User: The target is Replication factor A protein 3 from Mucorales.

Target sequence: MDKPTPRINSSLREKYIGQTVRVIGKLVSLSGDTAVLESTDNGQILVHVNGESRWGTDYIEVIGQVEPDFTLKEFKTTNLGNDFS

Starting antibody Fv, numbered sequentially along each chain: VH: DVQLQESGPSLVKPSQTLSLTCSVTGDSVRLQIWSWIRKFPGNRLEYMGYVYNPRHTEYNPSLKSRISITRDTSKNQYYLDLNSVTTEDTATYYCANFVLKYWGQGTLVTVSA VL: DIVLTQSPATLSVTPGNSVSLSCRASQSVRSILHWYQQKSHESPRLLIKFATTLESGIPSRFSGSGSGTDFTLSINSVETEDFGMYFCQQSSSLPFTFGGGTKLEIK

In silico complex, binder last:
Amino acid sequence: MDKPTPRINSSLREKYIGQTVRVIGKLVSLSGDTAVLESTDNGQILVHVNGESRWGTDYIEVIGQVEPDFTLKEFKTTNLGNDFS
Amino acid sequence: DVQLQESGPSLVKPSQTLSLTCSVTGDSVRLQIWSWIRKFPGNRLEYMGYVYNPRHTEYNPSLKSRISITRDTSKNQYYLDLNSVTTEDTATYYCANFVLKYWGQGTLVTVSA
Amino acid sequence: DIVLTQSPATLSVTPGNSVSLSCRASQSVRSILHWYQQKSHESPRLLIKFATTLESGIPSRFSGSGSGTDFTLSINSVETEDFGMYFCQQSSSLPFTFGGGTKLEIK
């Protein structure tokens, strides 16, 4: 039985290096194959997006692997809408 | 509020290394992405690069052999080192956050013999 | 590198009139284009992000439009505090680049 994918903020990434995690954040920048999300703790997470990701709303959940440089290798995104509280 | 402040020498001789410090308050250098930008005489702006952490930096290819952007999270500072400067590197240097919303006041660095 | 070409280089206007500033990209930047104001002796100030989104605290007389390669910053009823330099900036691809600027000056 696989463990549930943990949901983390930007400050917890160093504890999860090499693991698949969920992050909810506000899309701050999208640049080529790279996105930046502002996490709930206001920390920025640099995400390497896959070529099929659709970034259509301000608030996004990303499932991905935490890399040793604290970037996130994206596996899946889910658009959460433009108003998230 | 996030505040950034550049510090460093105002005069550097050709062939030396230009070294600047950006001091950050109101946000964490460890958790954010931080940029350096410069403005030449004549109002041309150039994005120099950013640092995310020691294992992840990106530099403008025009500067890649000469530039290093580093940080010290214990001091909440990040740094610009530009090697082998010439008079063409005379500019006002700004530190800023990644999305270029918060900027320092800028510091004029003159490269002159 | 994506080249951003701003026109005109200088725009003279009487306060109260409206103006439009152009920024043209050498290749598509989608909508990942931003507008800045810089007055003498000040740091750049973000006005518009993602081509059309007004930054918090910026007067509503500023607006942005366009996508792809052609972008416009509009100032409805220019005020005296609006005079200065205006730059567009793209963050669609590295290296990020700025336009050459438009100087807005009093006529």

Model: All structures and effects on binding here come from computational predictions, not measurements.

User: With H: and L: marking the binder's heavy and light chains, and target residues unprefixed, does the first round, H:Gln32Leu/H:Ile33Tyr/L:Ser91Tyr, sacrifice binding strength?

Model: Yes, predicted strength falls sharply, so the starting design stays. There, H:Gln32 hydrogen-bonds to the Asn42 backbone, H:Ile33 nestles against Val36, Gln44 and Leu46, and L:Ser91 skims Ser29 through Ser31. The tyrosines may crowd these strands, but the variant cannot be placed reliably enough to tell.

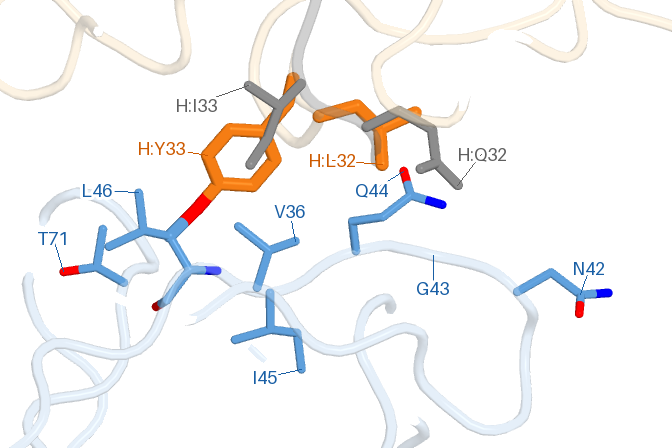
H:Ile33Tyr/H:Gln32Leu near Val36, Asn42, Gln44 and Leu46, with old side chains gray, new ones orange and target residues blue. Only one of the repeated predictions is pictured each time, with dashes for its possible hydrogen bonds; the text counts only contacts that most of the models share.

User: Could you give me your best estimate of whether H:Gln32Glu/H:Tyr50Val/L:Arg30Gly strengthens, weakens or preserves binding?

Model: Weakens, by this estimate, and the mutations are dropped. H:Gln32 gives up the amide that bonds to Asn42, H:Tyr50 the ring resting on Leu46, and L:Arg30 a side chain grazing Leu30. Any of these might matter, and the new binding position is uncertain.

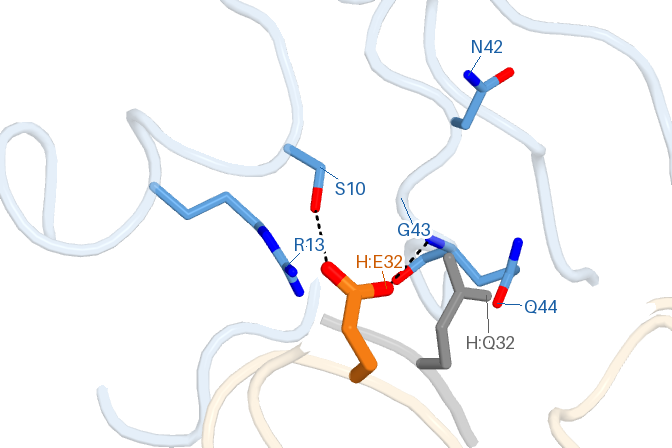
H:Gln32Glu near Arg13, Asn42 and Gln44.

User: Is binding gained or reduced with L:Ser92Ile?

Model: Gained, in the prediction, making this the best design so far. The backbone hydrogen bond of this CDR-L3 residue moves from Gly32 to Leu30, and the binder settles differently. H:Leu31 and H:Gln32 release their bonds to Gln44 and Asn42, while H:Leu31 bonds to Arg13 and joins H:Arg30 against Phe70. Isoleucine favors an extended backbone, which may suit pairing with the target strand.

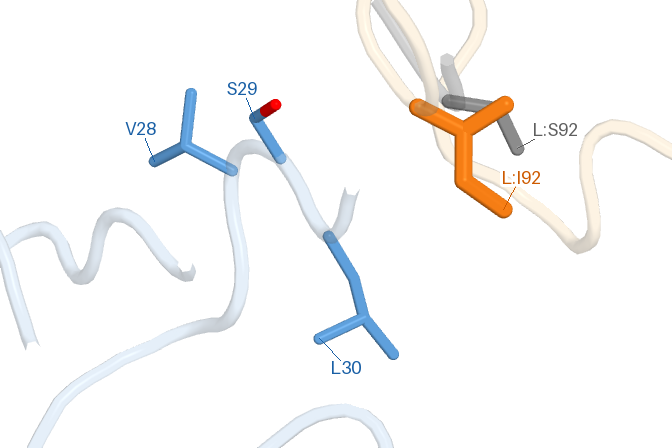
L:Ser92Ile beside Val28, Ser29 and Leu30, with the old binder overlaid on the new pose.

User: What happens to binding when the binder carries H:Val99Thr/L:Arg30Ser/L:Ile92Ser?

Model: Predicted binding deteriorates, so none is kept. In the best design so far, L:Arg30 bonds to the Trp55 and Thr57 backbones and forms a salt bridge with Asp58, whereas serine finds no lasting contact. L:Ser92 loses the Leu30 bond, and H:Thr99 meets Val28 instead of Gln44. CDR-H1 returns to its starting contacts, suggesting that the previous round's shift is undone.

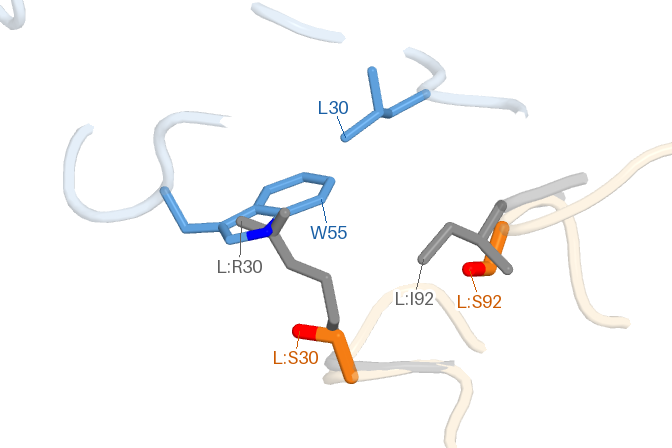
L:Ile92Ser/L:Arg30Ser near Leu30 and Trp55, with the old binder overlaid on the new pose.

User: Would L:Ile32Arg/L:Leu94Phe hurt how this binder sticks to the target?

Model: No, it's predicted to help, and both mutations carry forward. In CDR-L1, L:Arg32 keeps isoleucine's contact with Leu27 and Val28, adding a hydrogen bond to the Leu27 backbone and a salt bridge with Asp58. Its long stem and charged tip seem suited to a hydrophobic patch beside an acid. L:Phe94 also turns a glancing contact with Ser31 into a bond through its own backbone, so the credit may be shared.

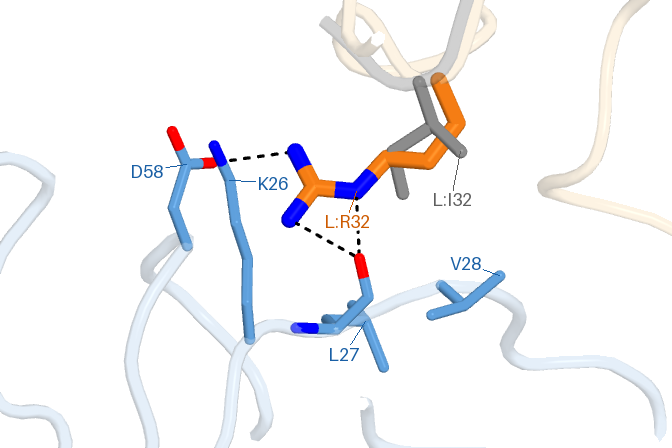
L:Ile32Arg among Lys26, Leu27, Val28 and Asp58.

User: If we swap in H:Leu31Thr/H:Tyr52Leu/L:Ser91Tyr, does the binder hold on any differently?

Model: Yes, its modelled hold loosens, and the variant is set aside. In CDR-H2, H:Leu52 retains Leu46 but loses tyrosine's contacts with Arg13, Phe70 and Thr71. L:Tyr91 leans on Val28 without serine's hydrogen bond to that backbone. H:Thr31 keeps leucine's contacts, making the other mutations likelier causes.

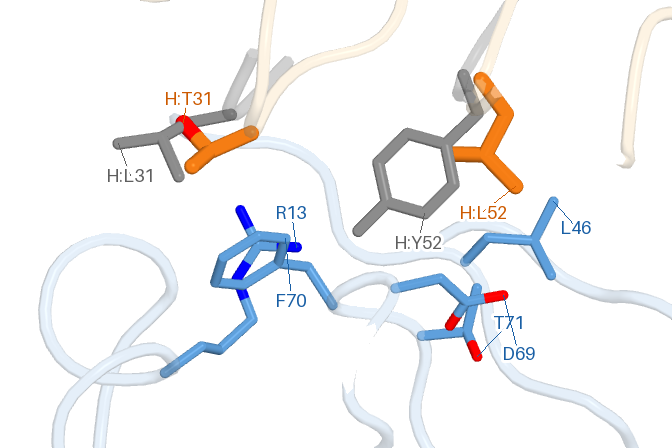
H:Tyr52Leu/H:Leu31Thr near Arg13, Leu46, Phe70 and Thr71.

User: Does H:Tyr52Phe/L:Arg32Glu/L:Phe94Met sacrifice binding strength?

Model: Yes, much of the predicted strength is sacrificed, so the best design so far stands. H:Phe52 loses tyrosine's hydrogen bonds to Arg13 and Phe70, and L:Met94 loses the Ser31 bond. L:Glu32 keeps only Val28 and plausibly repels Asp58, which pairs with L:Arg30 instead.

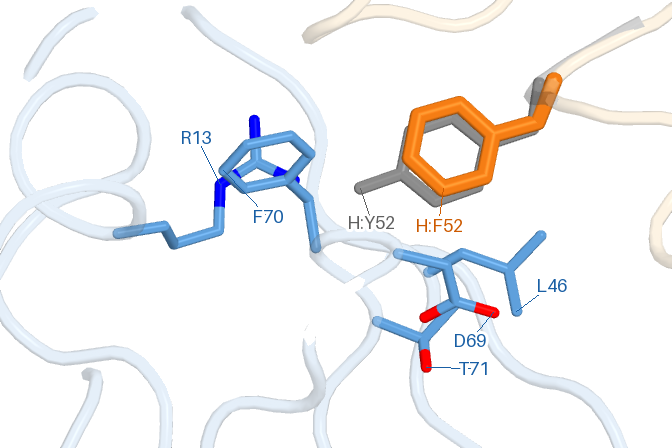
H:Tyr52Phe near Arg13, Asp69, Phe70 and Thr71.

User: By your best estimate, does L:Phe96Tyr strengthen, weaken or preserve binding?

Model: Roughly preserves it, by this estimate, so L:Phe96 stays. Either ring lies against Ser29. Tyrosine adds a hydrogen bond to it, as do the backbones of L:Ser91 and L:Ile92. These bonds may only repay the cost of taking polar groups out of water.

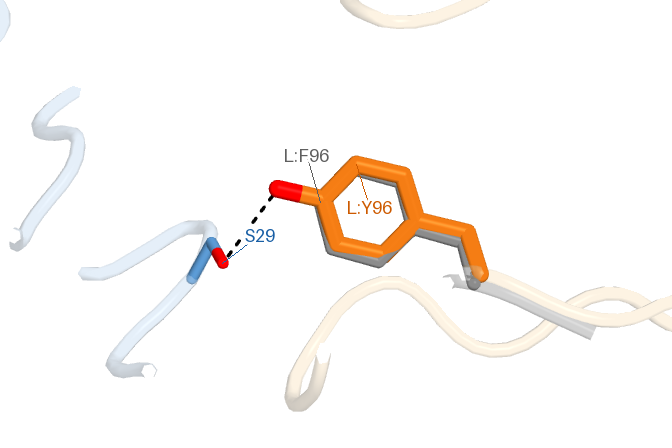
L:Phe96Tyr beside Ser29.

User: Is binding gained or reduced with H:Tyr52His/H:Val99Thr/L:Ile92Ser?

Model: Greatly reduced, as computed, and nothing carries forward. H:His52 touches Leu46 and Phe70 without tyrosine's hydrogen bonds, while H:Thr99 stays against Gln44. L:Ser92 loses the Ser29 contact and Leu30 bond, and L:Phe94 no longer bonds to Ser31. A loosened CDR-L3 could explain the drop, though this round doesn't isolate it.

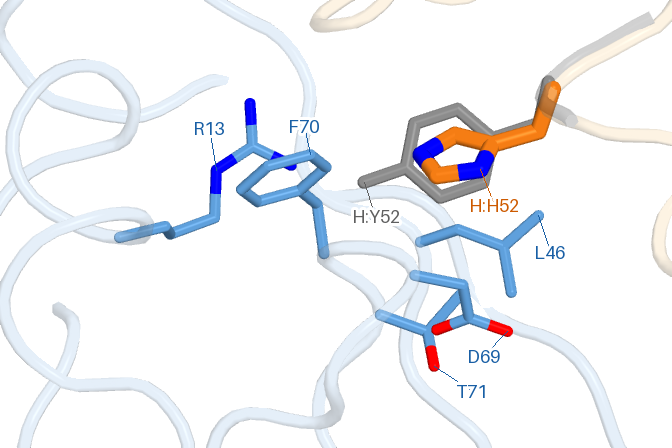
H:Tyr52His near Arg13, Leu46 and Phe70.

User: What happens to binding with H:His56Tyr/L:Ser91Val/L:Ser93Arg?

Model: It is expected to deteriorate badly, so these are discarded. H:Tyr56 rests on Leu46 and His48 but lacks histidine's hydrogen bonds to His48 and Asp69. L:Val91 has no hydroxyl for the Val28 backbone, and L:Arg93, like the serine before it, only brushes the target. L:Arg32 also slips off Val28, and L:Ile92 off Ser29. The lost polar contacts are a plausible cause.

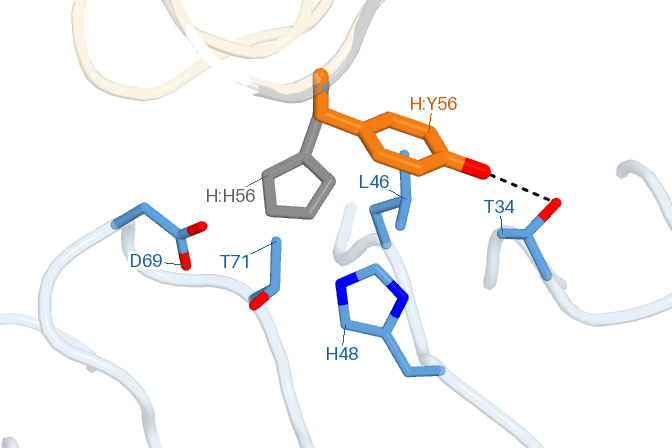
H:His56Tyr near Leu46, His48 and Asp69.

User: Would L:Arg32Asn hurt how the binder sticks?

Model: Yes, it's predicted to hurt, so arginine stays. Asparagine bonds to the Leu27 and Val28 backbones but gives up arginine's packing and its salt bridge with Asp58, while L:Ile92 loses contact with Ser29. A new bridge from L:Lys49 to Glu38 doesn't make up the difference. This lone mutation suggests that reach, positive charge or both matter here.

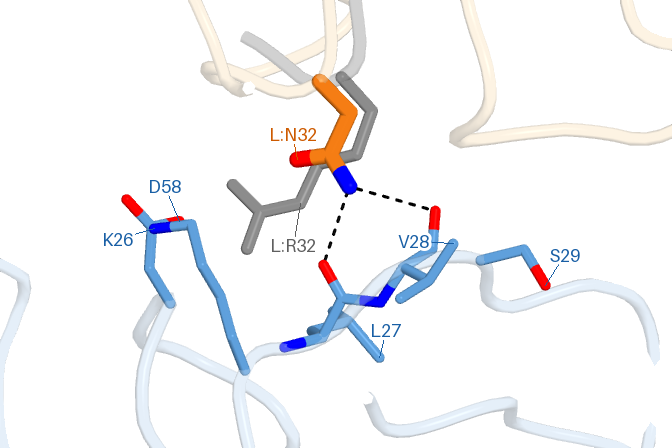
L:Arg32Asn near Leu27, Val28 and Asp58.

User: If we swap in H:Tyr52His/H:Asn53Ser/L:Ser93Thr, does the binder hold on any differently?

Model: Yes, it's modelled to hold on better and becomes the best design so far. H:His52 gives up the Arg13 and Phe70 bonds and sits against Leu46, Asp69 and Thr71. H:Ser53 hydrogen-bonds to Asp69, which asparagine merely touches. Nearby, H:Arg55 gains a salt bridge with Asp69, H:His56 a bond to Thr71, and H:Ile33 contact with Leu46. L:Thr93 remains peripheral. The smaller residues may let CDR-H2 fit around Asp69, but histidine also appears in a losing round and cannot be credited alone.

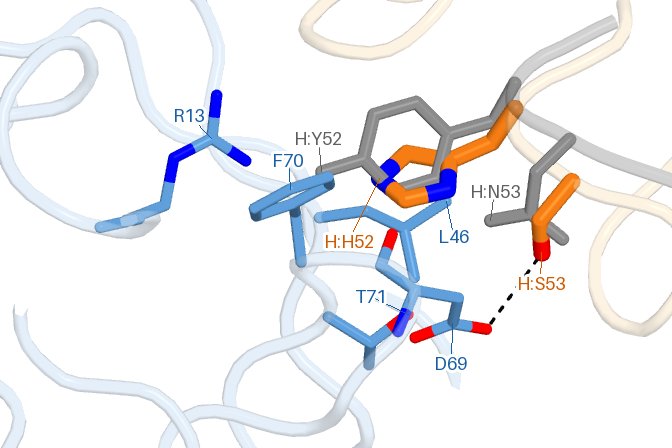
H:Tyr52His/H:Asn53Ser near Leu46, Asp69 and Thr71.

User: Does L:Phe50Leu/L:Ile92Val sacrifice binding strength?

Model: Yes, the predicted loss is large, and neither is kept. L:Leu50 reaches Lys26 but not Val28, whereas phenylalanine covers both. L:Val92 loses isoleucine's packing against Ser29 and its backbone bonds to Ser29 and Leu30. CDR-H2 also sheds contacts with Asp69 and Thr71. Valine favors strands too, so isoleucine's extra bulk may matter.

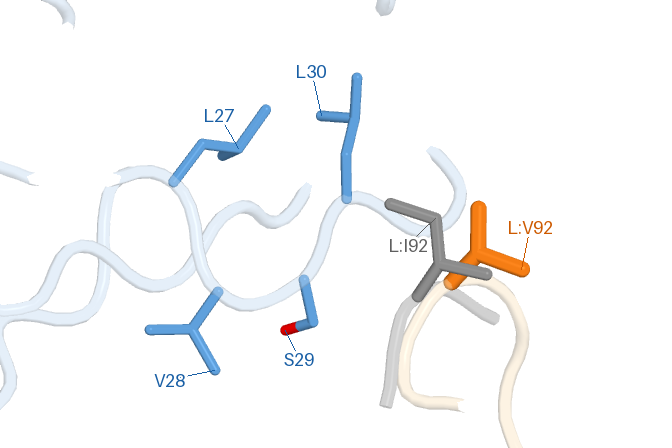
L:Ile92Val beside Val28, Ser29 and Leu30.

User: Would you estimate that H:Leu31Phe/H:Arg55Val strengthens, weakens or preserves binding?

Model: Approximately preserves it, by this estimate, so the design is unchanged. H:Phe31 keeps leucine's contacts with Arg13 and Phe70 and adds Glu14. H:Val55 forfeits the Asp69 salt bridge, and H:His56 leaves Thr71. Gains and losses may cancel, or each may be small.

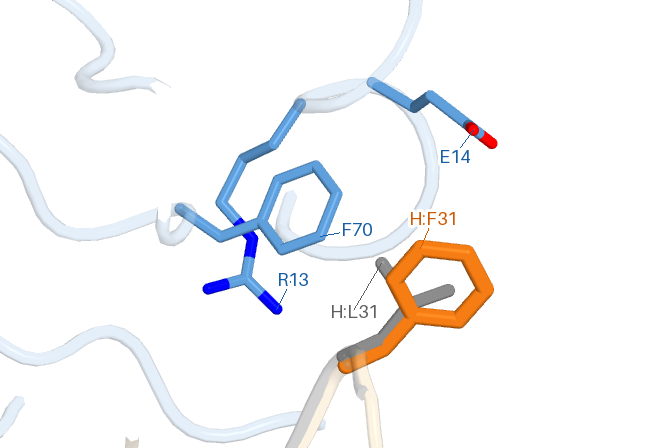
H:Leu31Phe near Arg13, Glu14 and Phe70.

User: Is binding gained or reduced with L:Phe50Tyr?

Model: Neither; predicted binding is about level, and L:Phe50 stays. Both rings cover Lys26 and Val28, and the hydroxyl finds no target partner. The salt bridge from L:Lys49 to Glu38 disappears at little apparent cost.

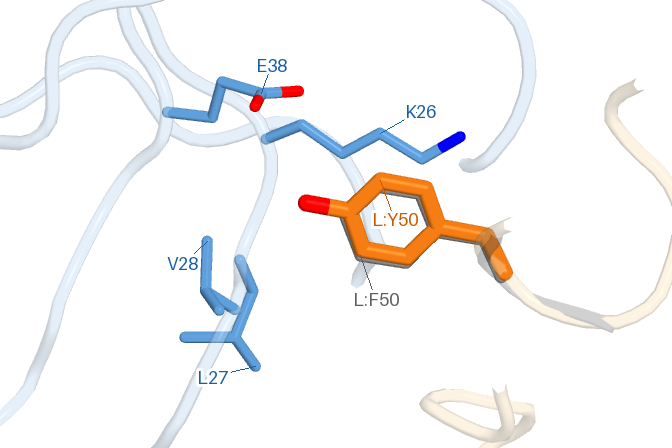
L:Phe50Tyr near Lys26, Val28 and Glu38.

User: Which design is best overall?

Model: The one from round twelve, carrying H:Tyr52His/H:Asn53Ser/L:Ile32Arg/L:Ser92Ile/L:Ser93Thr/L:Leu94Phe. It is predicted to bind far better than the starting design, with a confidently modelled interface.

Its sequence: VH: DVQLQESGPSLVKPSQTLSLTCSVTGDSVRLQIWSWIRKFPGNRLEYMGYVHSPRHTEYNPSLKSRISITRDTSKNQYYLDLNSVTTEDTATYYCANFVLKYWGQGTLVTVSA VL: DIVLTQSPATLSVTPGNSVSLSCRASQSVRSRLHWYQQKSHESPRLLIKFATTLESGIPSRFSGSGSGTDFTLSINSVETEDFGMYFCQQSITFPFTFGGGTKLEIK

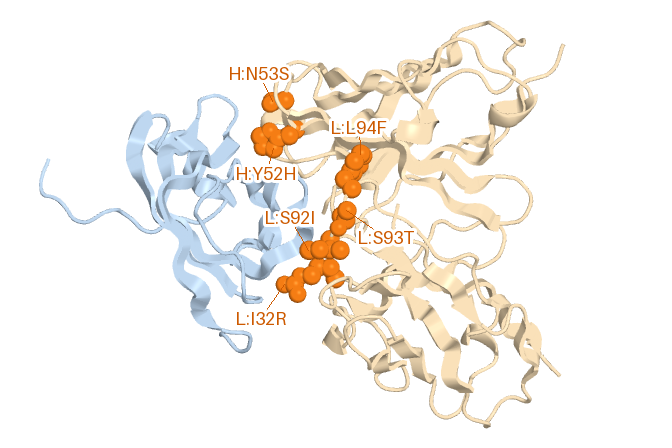
The whole final complex, with the target pale blue, the binder pale orange and the changed side chains as orange spheres.

User: What does this target want from a binder?

Model: The predictions favor a light chain that follows the strand from Lys26 to Ser31. Single mutations best support L:Ile92, a bulky, branched residue whose backbone pairs with Leu30, and L:Arg32, long and positive enough to cross Leu27 and Val28 and engage Asp58. An aromatic ring at L:50 and a small hydrogen-bonding serine at L:91 also look useful, as may L:Phe94, though that evidence comes from combined mutations.

On the heavy chain, they favor hydrophobic H:Ile33 and H:Phe98 over Val36, with the compact, polar H:His52, H:Ser53 and H:His56 around Leu46, Asp69 and Thr71, although none is tested alone.

They disfavor a short or acidic side chain at L:32 and a smaller one at L:92, and every variant with tyrosine or valine at L:91 fares worse. Extra hydroxyls on the rings at L:50 and L:96 bring no clear predicted benefit.